Researcher: The target is COG1872, from a hydrothermal vent metagenome: MQREKSSHSDSPTKNYLSPAPDKAGIYLKVILQPGASKEMIVGPYQGSLKVKVNSRPVEGAANKNLVALISKSMHVAKSSIVIKQGKTSRSKVLLIKGITMNEADKYIDAVIAKSNR

The starting antibody Fv, with its heavy (HC) and light (LC) chains each numbered sequentially, is: VH: QVQLVQSGAEVKETGESLNISCKVSGNSFTKNGLSWVRQMPGNGLEWMGRIHPGKSEINYRPSFQGHVTISADKSTSTAYLQWRSLKASDTAMYYCARLPFAEDLELDFNEEDYIWGQGTMVTVSS VL: EIVMTQSPLTLPVTPGAPASISCRSSQSLLDSHGVGYLDWYLQKPGQSPQLLIYLTSVRVSGVPDRFSGSGSGTDFTLKISRVEAEDVGVYYCMQSGTGFDFGQGTRLEIK

Folding the sequences together gives this model.
């Protein structure tokens, strides 16, 4: 598997990003880590993007904080972000409108690189 | 971790009754719907119906309504597919499965839940 | 009930070559937010079906990134960038928005 990926010129597709139909935007797979002291995008984790939030409940307040963090990181309005699956789960799928796959990939990589300094 | 364990293979004659089972282990028998899917020999997959034990909802594909009964026992975390009178055309593999469903997914989501039982082969001789 | 039509029904592929499977629905599978309720399954020989992709394009964790899904309202595509021997089996699309309807299946074969 990985040998074939490394032998080709194509970059690997990020597992947590997918194009939405009809150019409606992109899907972002997220897994929340609650109870953190600092809110941040951590990086890839088992096919999802791991995100730390400081609220104890996974639901309600965690969703609002997640949307705010993603909005800031992706340079999109909060209203462009819809939690399509998993509003009450730690695993979630977000629809992010008004952004391309390439833009999302670039912004997430930049945020992860800044976090790893 | 969710597992779906089905009852063993059955060899029956036309007109006989049959009840096959699907036991759900792991987290949430009542949190998600559970579907039955038929695969006739050499053919594709065909959704038959589903039950949501927590909502007490049962839905059938119209072609199966009246021919089969879907039910569940919450105390044993087991779903059932039942025939009162088998036909030769009921010969098939029967799967229970967790299928993603738009109506359910907005709130509860876990990729690990979307798995299938091992199948129950039912053979009905005329 | 939504009619799901797959093509081709049989797809012989040389190892390492790309593959593309089409699925067409009799009505739009998009909700008001543009979310497409189209899933892809693989049934390997002698096995139960397994979910590969949901919401048109979202891969289940652990599914290799050589698999990708795309689509619009009624036309959906599963692509495999480089077919491997382990990819042999029957691929099904399924709509999951308003009930459940499977396509006929596409049998992927190594030639």

Modeller: All structures and outcomes here are computed, not measured.

Researcher: What does LC S57D do? The serine lies against target P19 and hydrogen-bonds with it and with target S18.

Modeller: Computed binding goes down sharply, so the starting design remains the parent. No reliable pose emerges, but a charge may be poorly tolerated beside the target's nonpolar proline.

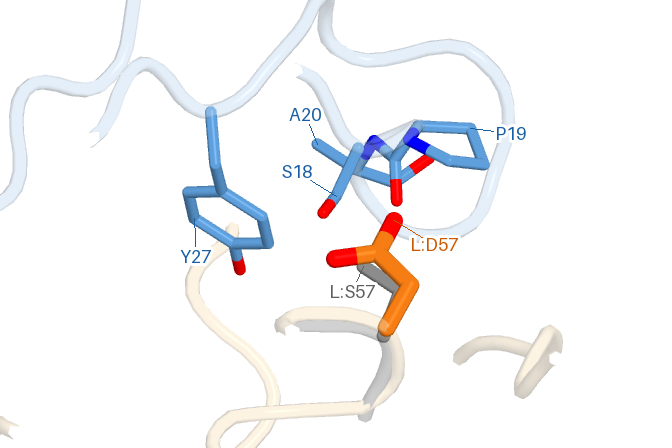
LC S57D overlaid on the parent's pose near target S18, P19 and Y27, with the old side chain gray, the new one orange and target residues blue. Throughout, dashed lines are the polar contacts of just the one model drawn; the text counts only contacts that most of the models share.

Researcher: LC L55 rests on target Y27, Q85 and V93. How does L55H fare?

Modeller: It sends computed binding far down, and leucine stays. Histidine keeps the target Y27 contact and hydrogen-bonds to Q85, but loses V93. A polar bond probably cannot repay the lost hydrophobic packing.

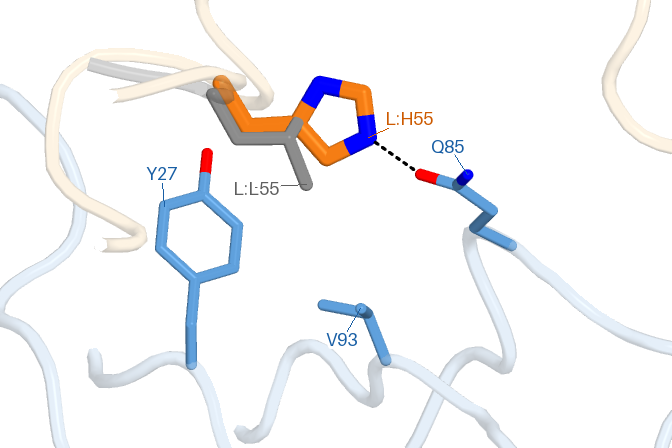
LC L55H with target Y27, Q85 and V93.

Researcher: One variant combines HC D108I, LC D31L and LC Y54W. The old residues respectively hydrogen-bond to target S89, pair with K84 and touch V93. What happens?

Modeller: Computed binding goes down steeply, and none is kept. The complex cannot be placed with confidence. Removing the aspartates' polar bonds or adding tryptophan's bulk could hurt, but their effects cannot be separated.

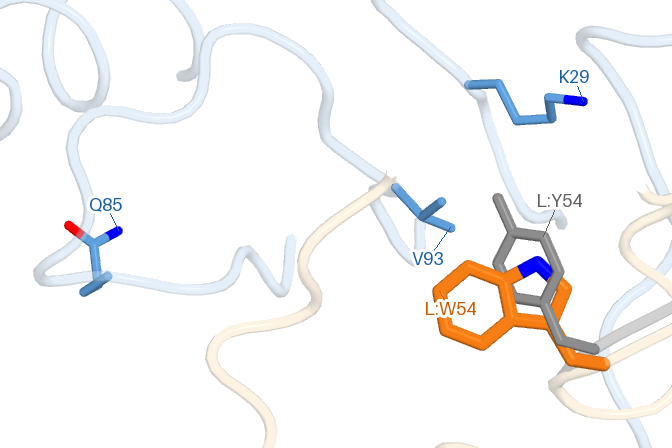
LC Y54W with target K29, Q85 and V93.

Researcher: And HC L105P? The leucine touches target Q85, and its backbone bonds to that of G86.

Modeller: Computed binding is essentially unchanged, so the parent stands. Proline still touches target Q85, but the G86 bond disappears, as do bonds from HC L107 and D108 to target residues 87 to 89. Those bonds may contribute little overall.

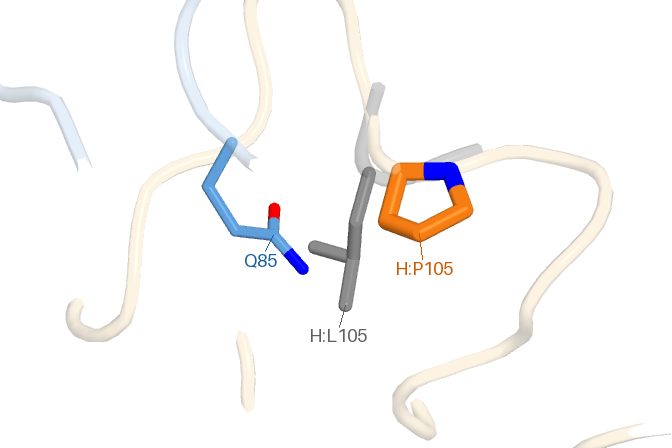
HC L105P with target Q85.

Researcher: Back at the serine that bonds to target S18 and P19, what about LC S57N?

Modeller: Computed binding again goes far down, and serine is retained. There is no dependable pose to inspect. Since asparagine is neutral, charge cannot be the whole explanation; this spot may disfavor polar groups larger than serine's.

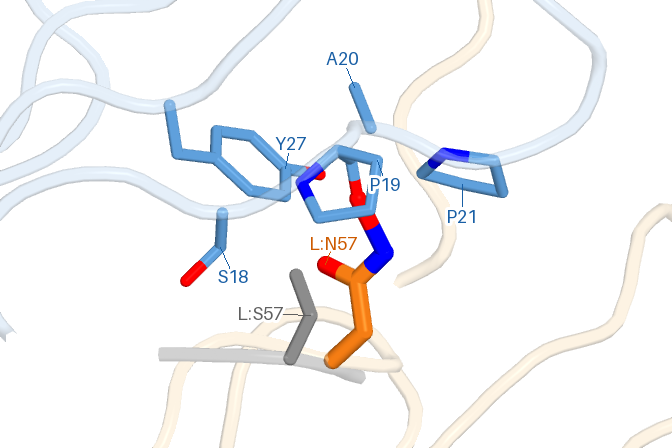
LC S57N with target S18, P19, P21 and Y27.

Researcher: Take HC P100L, HC L105E and LC H33D together. The proline has no stable contact, the leucine meets target Q85 and G86, and the histidine leans on V82.

Modeller: Computed binding goes up, and this variant becomes the parent. HC L100 reaches target Q85, and HC E105 forms a salt bridge with K84. LC D33 still touches target V82 and pairs with K84 and K97. Some backbone bonds to target G86 and K87 vanish. Acids facing lysines and extra packing plausibly outweigh that loss, though this variant cannot assign the credit.

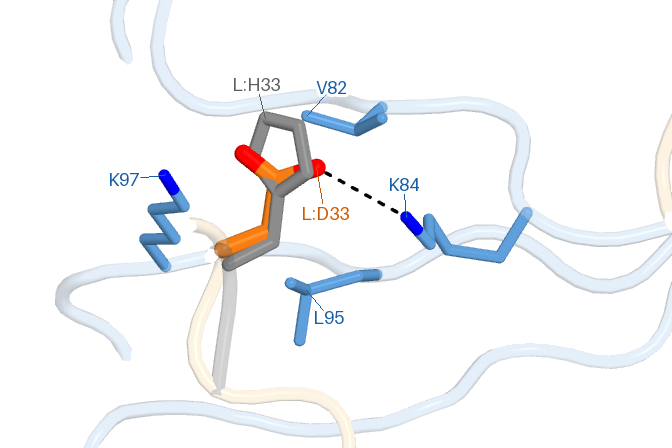
LC H33D with target V82, K84, L95 and K97.

Researcher: What about LC D31H, G36P and S57D? The aspartate pairs with target K84, the glycine grazes P21 and Y27, and the serine bonds to S18 and P19.

Modeller: Together they drive computed binding far down and are dropped. No trustworthy pose results. LC S57D was damaging alone and may suffice, although losing a salt bridge or stiffening the loop could contribute.

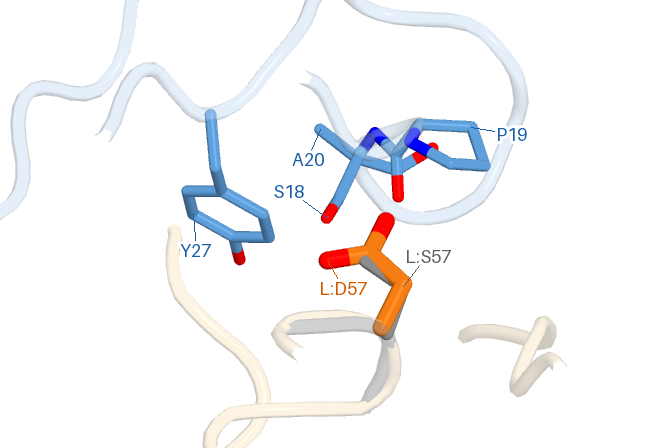
LC S57D overlaid on the parent's pose near target S18, P19 and Y27.

Researcher: How do HC L100E, LC V58P and LC S61N fare together? The leucine contacts target Q85, the valine covers Y27 and K29, and the serine bonds to K29 and Q46.

Modeller: Computed binding goes down heavily, leaving the parent in place. HC E100 has no lasting contact, LC P58 trades target K29 for S18, and LC N61 keeps the serine's bonds while adding target G47. The binder shifts, and HC F109 loses target Q85, G86 and S89. New contacts from HC F101 and E103 apparently fail to compensate, but no single replacement can be blamed.

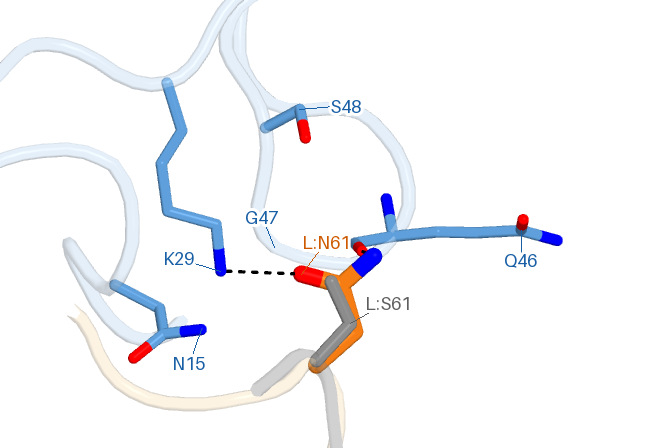
LC S61N with target K29, Q46 and G47.

Researcher: HC Y114 has no consistent target contact. What does Y114L do?

Modeller: Computed binding stays about level, and tyrosine remains. Leucine makes no stable contact either, which may explain the indifference. Elsewhere, LC S72 gains a bond to target D22, while LC S57 loses its packing against target P19.

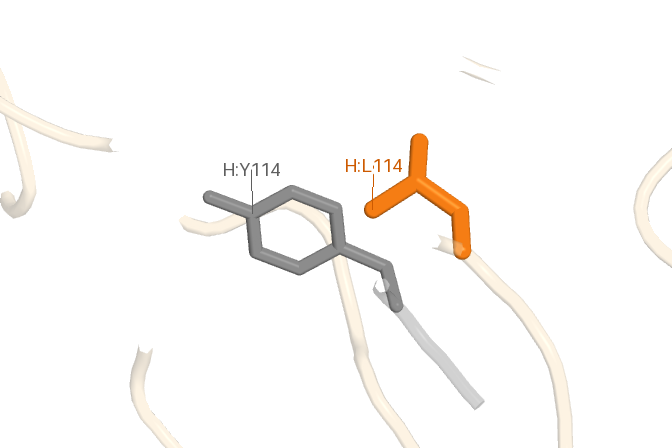
HC Y114L, with no target residue near enough to draw.

Researcher: And LC V35L, where valine sits against target Y27 and K84?

Modeller: That brings computed binding down, so valine stays. Leucine keeps those contacts and also reaches target L95, so lost contacts are not the explanation. The longer side chain may fit less comfortably.

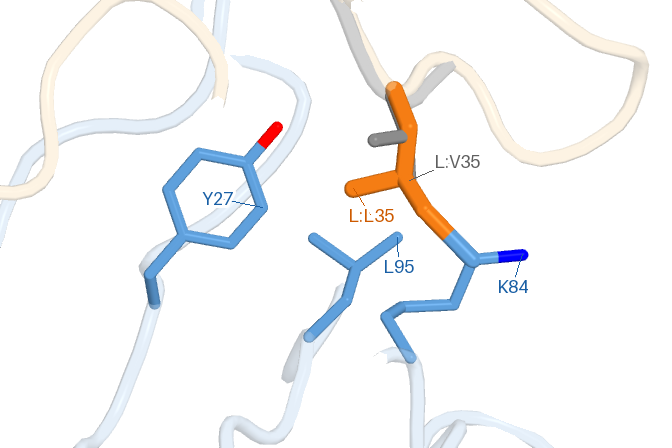
LC V35L with target Y27, K84 and L95.

Researcher: LC R59 hydrogen-bonds to target N15 and, through its backbone, to K29. What follows from R59F?

Modeller: Computed binding holds steady, and the parent keeps arginine. Phenylalanine lies against target N15, and the backbone bond to K29 survives. That bond may matter more than the side chain's identity.

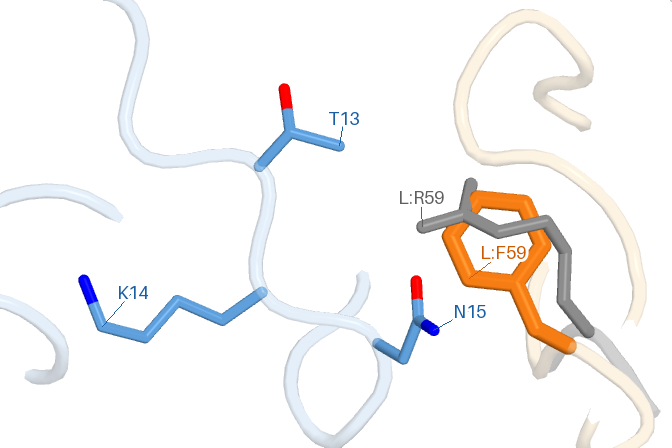
LC R59F with target T13, K14 and N15.

Researcher: What about HC H52K? This CDR-H2 histidine makes no lasting contact with the target.

Modeller: Computed binding goes up, making this the new parent. Lysine also lacks a steady contact. LC S72 engages target D22, while LC contacts with target N15, P19 and P21 are lost. These changes do not clearly explain the gain.

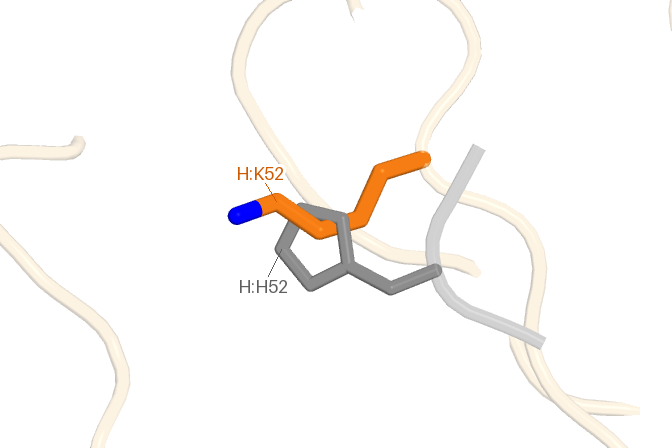
HC H52K, with no target residue near enough to draw.

Researcher: In this parent, LC S57 only hydrogen-bonds to the backbone of target P19. How does S57V fare?

Modeller: With valine, computed binding goes up, and the replacement is carried forward. It gives up that bond and nestles against target P21 and Y27, while HC D108 bonds to target S89. A compact nonpolar group probably suits those rings, which would also fit the losses with aspartate and asparagine.

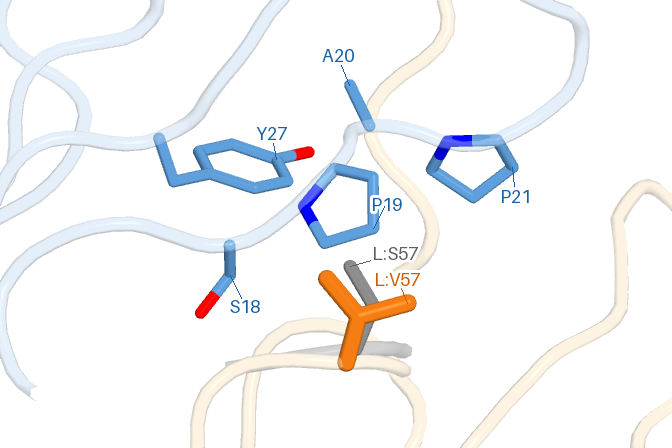
LC S57V with target P19, P21 and Y27.

Researcher: HC L100 rests against target Q85. What does the reversion L100P do?

Modeller: Computed binding goes down, so leucine is kept. Proline loses the contact, and HC F109 slips off target S91 and K92. HC D108 also loses its bond, though HC Y114 gains one to target Q85. This isolates the leucine as useful here, perhaps because it both packs and supports CDR-H3.

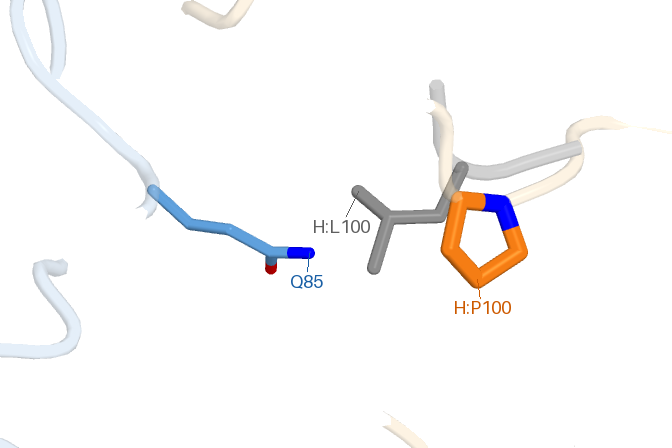
HC L100P with target Q85.

Researcher: Which design is best overall?

Modeller: The one carrying HC H52K, P100L and L105E with LC H33D and S57V. Computed binding goes far up from the start, and the interface is confidently predicted. Its sequence is: VH: QVQLVQSGAEVKETGESLNISCKVSGNSFTKNGLSWVRQMPGNGLEWMGRIKPGKSEINYRPSFQGHVTISADKSTSTAYLQWRSLKASDTAMYYCARLLFAEDEELDFNEEDYIWGQGTMVTVSS VL: EIVMTQSPLTLPVTPGAPASISCRSSQSLLDSDGVGYLDWYLQKPGQSPQLLIYLTVVRVSGVPDRFSGSGSGTDFTLKISRVEAEDVGVYYCMQSGTGFDFGQGTRLEIK

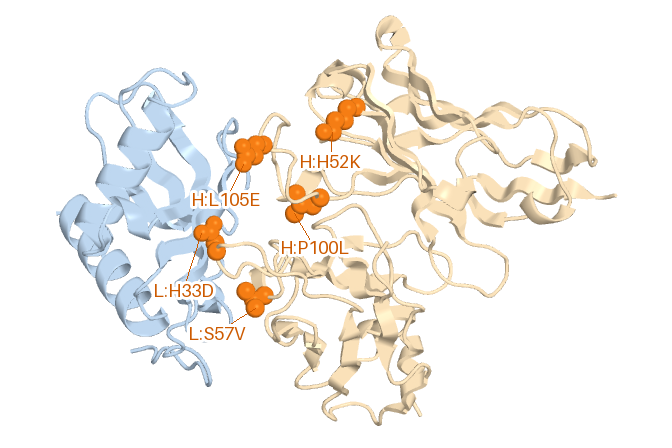
The final complex, with the target pale blue, the binder pale orange and side chains differing from the start as orange spheres.

Researcher: What does this target want from a binder?

Modeller: The predictions favor well-fitted nonpolar side chains across target P21, Y27 and V93, supplied by LC V35, Y54, L55, V57 and V58. HC L100 covers target Q85, and the aromatic HC F109 spans target Q85, G86 and S91 to V93.

They also favor acids facing the target's lysines: LC D31 and D33 at target K84, LC D33 at K97, HC E111 at K29, and HC E105, in the final model, at K87. Lysine is preferred at HC 52 for unclear reasons.

They argue against aspartate or asparagine at LC 57, histidine at LC 55, leucine at LC 35 and proline at HC 100. On this surface, snug packing and matched charges appear to matter more than preserving every hydrogen bond.